The target is the divalent-cation tolerance protein CutA from Escherichia coli: MLDEKSSNTASVVVLCTAPDEATAQDLAAKVLAEKLAACATLIPGATSLYYWEGKLEQEYEVQMILKTTVSHQQALLECLKSHHPYQTPELLVLPVTHGDTDYLSWLNASLR

The starting design is a minibinder of 79 residues: SEQERKKRAAREIMRALEAAYRRLRSLARTERGKRLIDDIFLLTYGRFETVVGRAKYYKVEWFERVYRNAVAAFEEVLQ

Backbone model:
């Protein structure tokens, strides 16, 4: 299913939500310090709506957007999950199909 | 159920925090020390109460870590 563009870029974006900004910052600091992600963008003010046990829930959360590579994505997900306070946190991987060459070069060079 | 077991474990940690708070507060010798211990307890216990009822359930390990940090902070005030 992956095309050659996805394989050649080897870059991914990971989406992860946190219950508050302090938690998001702590998670970001950990994965950046371990060089599992090159960048973490934190967007406060998210409202998450979903059904849980038949009830519509509403939660205020922080959306995290992390950039890494396919080769680092498993370690990044494991680190995020292990340090995340939620039992089942949002952890979604989105492939980067194309990007600026200089930016992607920097991204790859920032990782371990 | 596994979810009910996890909720019970979290509430046991909450009770342990209450017990640790009462014991360590009674050892404080200054009003400032008592107030600091009260503040740490109220903040920590409030966090526990908020998250134990959430649909996005928190790990028992999260409760354990937060508990240990609070008790260590109580003990630091007593030094």
């Amino acid at each position: 299913m992956l095309d050659e563009k996805s394989s050649n870029t080897a870059s991914v974006v990971v989406l992860c939500t946190a219950p508050d900004e302090a938690t998001a910052q702590d998670l970001a600091a950990k994965v950046l310090a371990e060089k599992l992600a090159a960048c973490a963008t934190l967007i406060p003010g998210a409202t998450s709506l979903y059904y849980w046990e038949g009830k519509l829930e509403q939660e205020y959360e922080v959306q995290m957007i992390l950039k890494t590579t396919v080769s680092h994505q498993q370690a990044l997900l494991e680190c995020l999950k292990s340090h995340h306070p939620y039992q089942t946190p949002e952890l979604l991987v989105l492939p980067v199909t194309h990007g600026d060459t200089d930016y992607l070069s920097w991204l790859n060079a920032s990782l371990r | 159920s596994e979810q009910e077991r996890k909720k019970r474990a979290a509430r046991e940690i909450m009770r342990a925090l209450e017990a640790a708070y009462r014991r360590l507060r009674s050892l404080a010798r200054t009003e400032r020390g008592k107030r600091l211990i009260d503040d740490i307890f109220l903040l920590t216990y409030g966090r526990f109460e908020t998250v134990v009822g959430r649909a996005k359930y928190y790990k028992v390990e999260w409760f354990e870590r937060v508990y240990r940090n609070a008790v260590a902070a109580f003990e630091e005030v007593l030094q």

The site on CutA brings together a loop and helix running from Pro19 to Asp26, strands bearing aromatic Tyr50 and Trp52 and acidic Glu57, Glu59 and Glu61, and a helix that opens into a loop from His84 to Glu90. Every structure and outcome here is a model's prediction, untested by experiment. Each variant is built on and compared with the baseline, the best design so far.

We begin by changing lysine 56 to arginine, in a binder loop. The starting design has no reliable placement on CutA, so Lys56 has no assignable contacts. Think of this substitution as neutral for predicted binding. The variant cannot be placed reliably either, and the starting design remains the baseline.

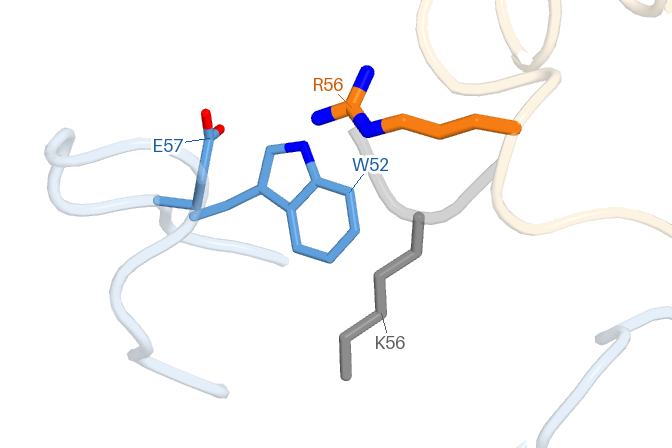
Lysine 56 to arginine near target Trp52 and Glu57, with the old binder laid onto the new pose, the old side chain gray, the new one orange and target residues blue. These views use one predicted model apiece and draw its polar contacts as dashes; the text follows the consensus of the predictions, so the two can differ.

Next comes lysine 59 to histidine, in the same loop and again without known starting contacts. Modelled with the target, this variant appears to be a far stronger binder, and it becomes the baseline. His59 forms a backbone-to-backbone hydrogen bond with target Pro85 and rests against Gln87. Histidine may help the loop settle there, although lysine could make the same backbone bond, so the contacts do not fully explain the gain.

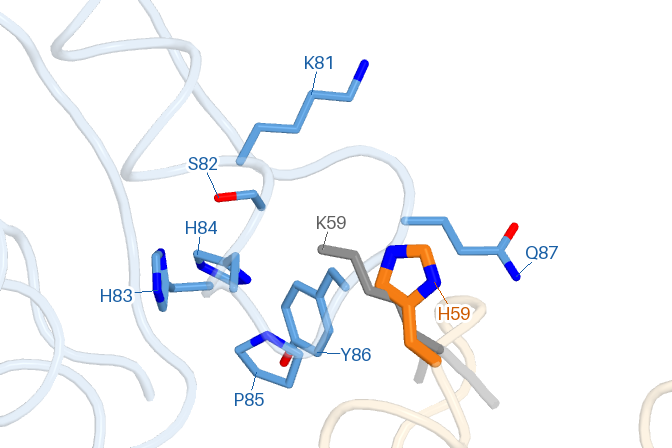
Lysine 59 to histidine, beside target residues Lys81 through Gln87.

Changing tyrosine 58 to phenylalanine removes a hydroxyl from a loop residue that only grazes target Pro85, Tyr86 and Gln87. Our model estimates that this probably diminishes binding, so Tyr58 stays. Phenylalanine grazes the same residues, but binder Arg54 stops packing against target Tyr86, suggesting an indirect cost.

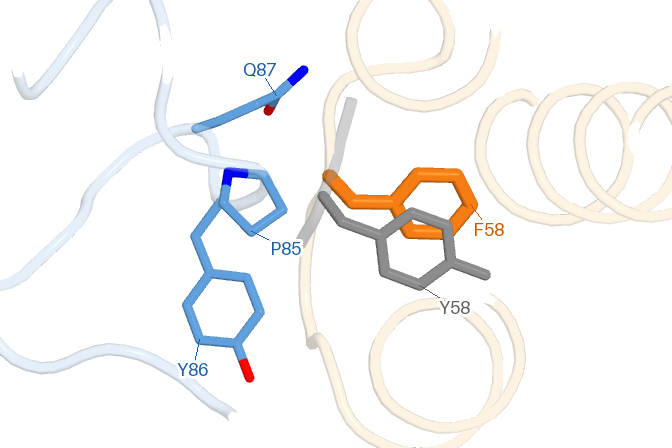
Tyrosine 58 to phenylalanine, with target Pro85, Tyr86 and Gln87.

In the binder's second helix, valine 51 to methionine lengthens a side chain that lies against target Pro19 and Pro85. Predicted binding is about level with the baseline, which keeps valine. Methionine also reaches target Tyr86, but hydrogen bonds from binder Arg54 to target Tyr86 and from binder Arg65 to target Ser82 disappear, perhaps cancelling the benefit.

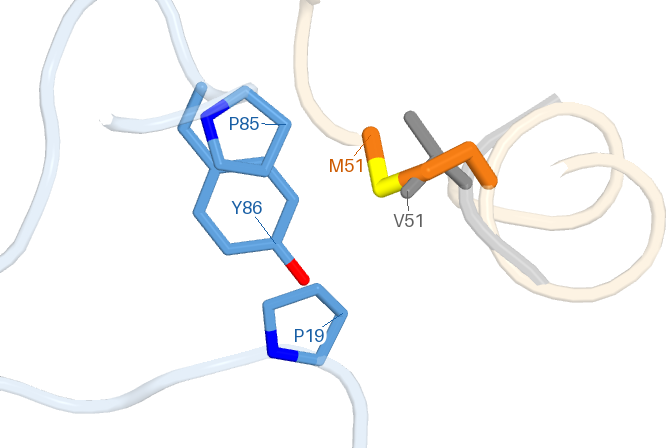
Valine 51 to methionine, with target Pro19, Pro85 and Tyr86.

Lysine 56 to histidine replaces a binder residue that now packs against target Tyr50 and Tyr86 and forms a salt bridge with Glu61. Think of this as a large downgrade to predicted binding, and Lys56 stays. The model can no longer place the binder with confidence. Histidine, shorter and mostly uncharged, probably lacks the reach and charge that suit this aromatic, acidic patch.

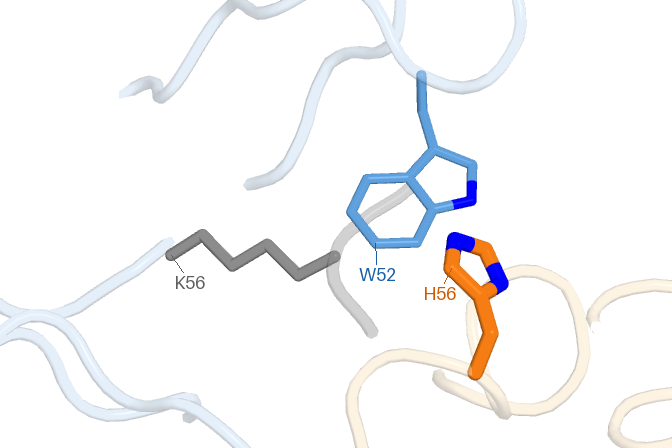
Lysine 56 to histidine near target Trp52, with the old binder laid onto the new pose.

The next variant combines arginine 47 to methionine, arginine 54 to serine and lysine 56 to arginine. On the second helix, Arg47 touches target Ala22, hydrogen-bonds to Thr23 and pairs with Asp26. In the loop, Arg54 forms salt bridges with target Glu59 and Glu61 and hydrogen bonds with Tyr86 and the backbones of Pro19 and Tyr60, while binder Lys56 sits as just described. In the modelled complex, the variant seems to bind about as well, and the baseline stands.

Met47 keeps only target Ala22, and Ser54 only target Tyr86. Arg56 trades the salt bridge for a hydrogen bond to the backbone of target Thr88, and binder Thr50 gains one to target Asp20. Gains may offset losses, but this variant cannot separate them.

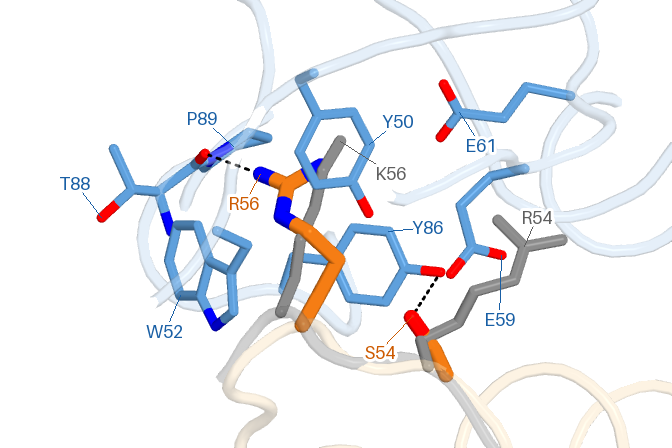
Arginine 54 to serine and lysine 56 to arginine, with target residues including Tyr50, Glu59, Glu61, Tyr86 and Thr88.

Another combination changes arginine 54 to glycine, tyrosine 57 to proline and histidine 59 to leucine, all in the binder loop. Arg54 holds the polar network above, Tyr57 lies against target Trp52 and Gln87, and His59 meets target Pro85 and Gln87. Our model estimates little change in binding, and none of these is carried forward. Gly54 loses the network, yet Pro57 and Leu59 preserve the backbone hydrogen bonds to target Gln87 and Pro85, and leucine adds packing against Tyr86. Backbone pairing may matter more here than the salt bridges of binder Arg54.

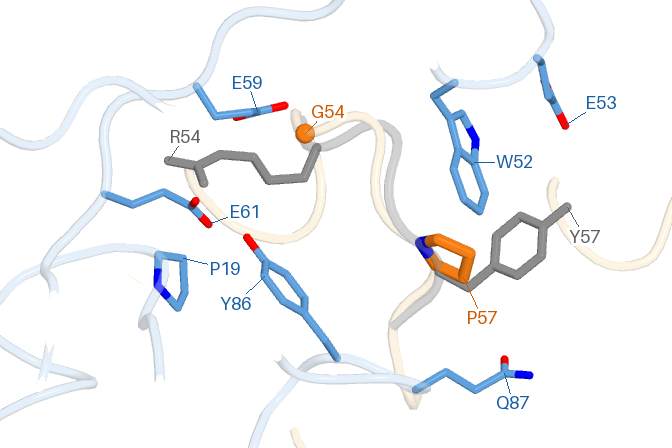
Tyrosine 57 to proline and arginine 54 to glycine, with target residues including Trp52, Glu59, Glu61 and Gln87.

Lysine 56 to arginine now returns alone, in a baseline where the lysine contacts target Tyr50, Tyr86 and Glu61. Predicted binding is up, and this variant becomes the baseline. Arg56 gives up the salt bridge but keeps the aromatic contacts, adds target Trp52 and hydrogen-bonds to the backbone of Thr88. Its flat, charged guanidinium group probably suits these rings. The same substitution made no apparent difference in the starting design, so its value may depend on an already seated loop.

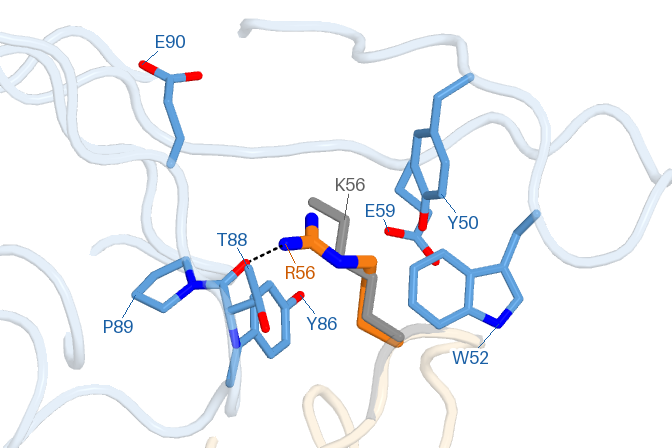
Lysine 56 to arginine, with target residues including Tyr50, Trp52, Tyr86 and Thr88.

In the binder's third helix, arginine 65 to serine shortens a side chain that hydrogen-bonds to the backbone of target Ser82. Think of it as a neutral substitution for predicted binding, leaving Arg65 in place. Ser65 makes no lasting target contact, while binder Tyr57 gains packing against target Glu53. The arginine's bond seems dispensable, or easily compensated.

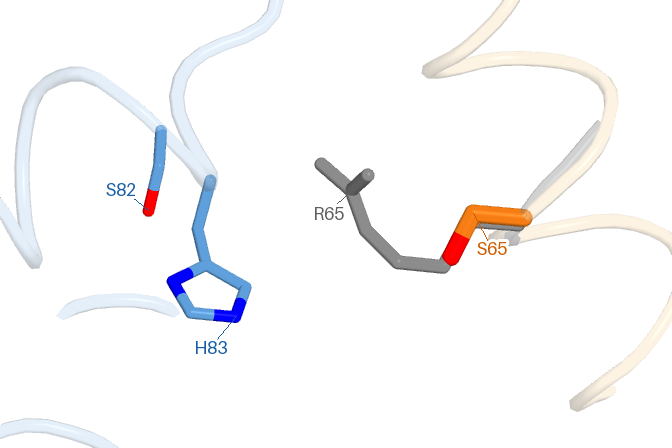
Arginine 65 to serine, with target Ser82 and His83.

Threonine 50 to arginine alters a second-helix residue resting against target Pro19 and Asp20. The modelled variant appears to be a weaker binder, so Thr50 stays. Arginine keeps that packing and adds a salt bridge with Asp20, but binder Leu43, Arg54 and Tyr57 lose interactions with target Ala22, Tyr86 and Glu53, respectively. Accommodating the bulkier residue may shift the binder at a cost the new charge pair cannot repay.

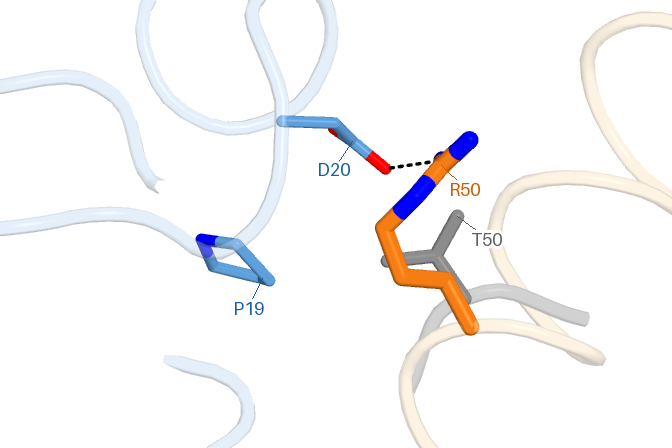
Threonine 50 to arginine, with target Pro19 and Asp20.

Tryptophan 62 to leucine changes a third-helix residue that lies against target His84 and Pro85 and hydrogen-bonds to the backbone of His83. Our model estimates that this greatly diminishes binding, and Trp62 is retained. The variant has no dependable pose. Leucine offers neither the broad ring nor its hydrogen-bond donor, which together probably anchor this helix.

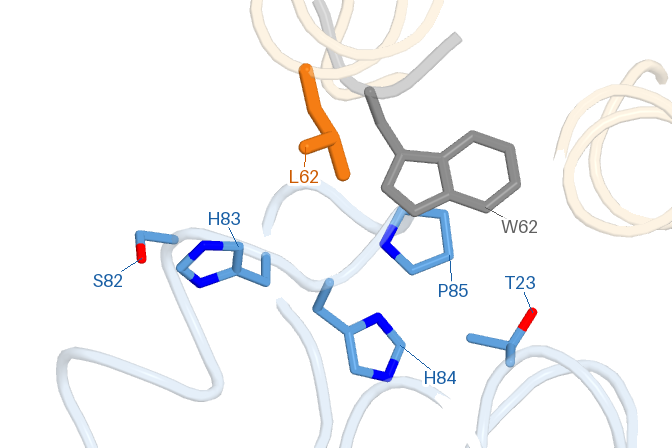
Tryptophan 62 to leucine, with target Thr23 and Ser82 through Pro85.

Histidine 59 to alanine trims the binder residue that bonds to target Pro85 and leans on Gln87. Predicted binding is down against the baseline, which keeps histidine. The backbone bond survives, but the Gln87 packing goes, and binder Arg56 leaves target Tyr50 and Trp52 for a salt bridge with Glu61. Alanine may be too small to hold the loop in its favored position.

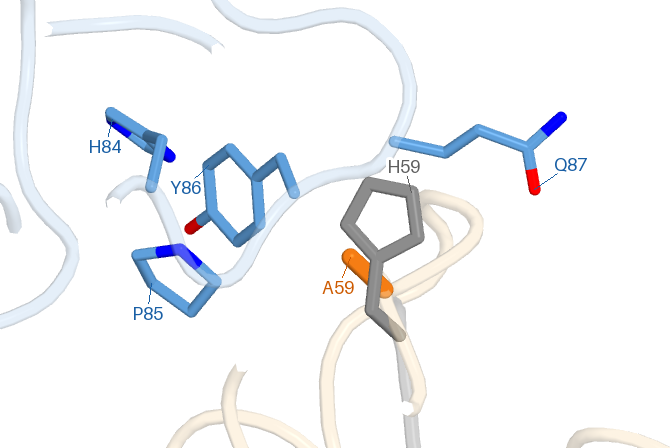
Histidine 59 to alanine, with target His84 through Gln87.

Alanine 55 to glycine removes a methyl group from a loop residue that packs against target Trp52 and Glu57 and hydrogen-bonds through its backbone to Trp52 and Glu59. Think of this as a downgrade to predicted binding, so Ala55 remains. Glycine retains only the Trp52 hydrogen bond, and binder Arg56 also loses its packing on that ring. Lost contact surface and a more flexible loop are both plausible causes.

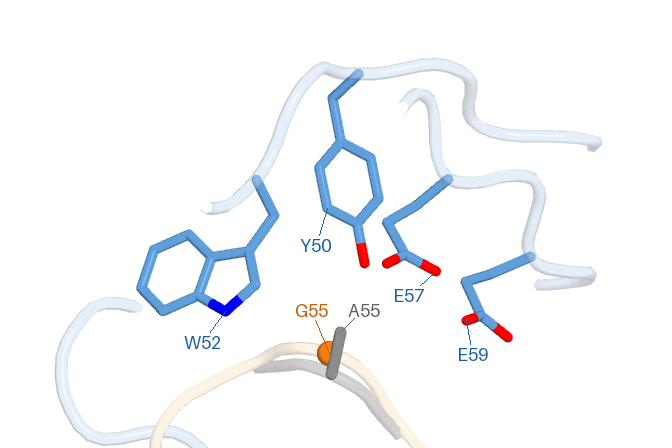
Alanine 55 to glycine, with target Tyr50, Trp52, Glu57 and Glu59.

A further variant joins glycine 46 to serine, tyrosine 58 to phenylalanine and histidine 59 to lysine. Gly46, on the second helix, skims target Asp20. In this baseline, the backbone of Tyr58 bonds to target Gln87, and His59 meets target Pro85 and Gln87. Modelled in the complex, the variant appears to bind more strongly, and all three substitutions enter the baseline.

Ser46 has no persistent target contact, and Phe58 makes only glancing ones. Lys59 keeps the histidine's contacts, adds packing against target Tyr86 and hydrogen-bonds to the backbones of Lys81, Ser82 and His84. An amine suits the exposed carbonyls at a helix end, but no single substitution can be credited. Lysine also occupied this position in the starting design, so any benefit presumably depends on the surrounding changes.

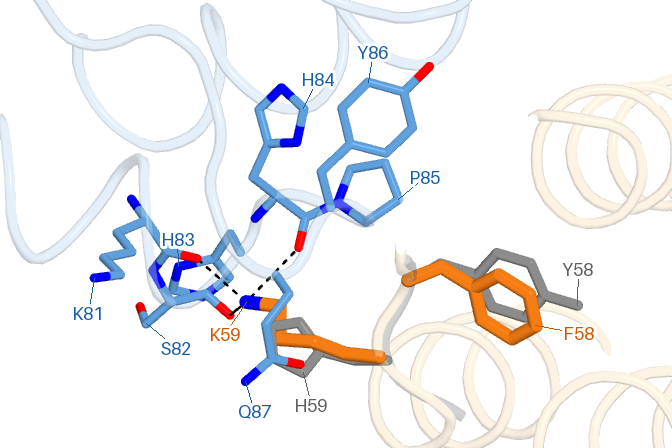
Histidine 59 to lysine and tyrosine 58 to phenylalanine, with target Lys81 through Gln87.

This variant is the best overall, predicted to bind far better than the start and modelled with a confident interface: SEQERKKRAAREIMRALEAAYRRLRSLARTERGKRLIDDIFLLTYSRFETVVGRARYFKVEWFERVYRNAVAAFEEVLQ

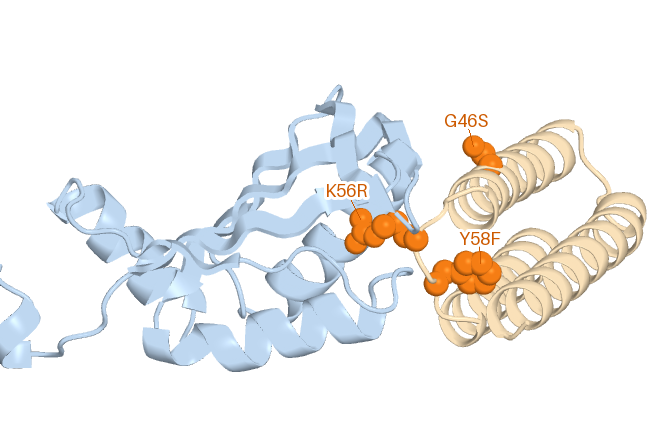
The whole final complex, with the target pale blue, the binder pale orange and side chains that differ from the start as orange spheres.

The predictions favor a binder whose loop pairs backbone to backbone with CutA's Gln87 and Pro85, through binder positions 57 and 59. Around that pairing, they favor arginine at 56 among the target's aromatic rings, alanine at 55 against target Trp52, and tryptophan at 62 over target His84 and Pro85. Position 59 appears to want enough side chain to reach target Gln87, with histidine or lysine serving according to context.

On the second helix, Thr50 and Val51 cover target Pro19. Binder Arg47, Arg54 and Arg65 supply polar contacts but seem more replaceable, though the first two are varied only in combinations. The predictions argue against histidine at 56, leucine at 62, glycine at 55, alanine at 59 and arginine at 50, and against accepting a new salt bridge at the price of packing elsewhere.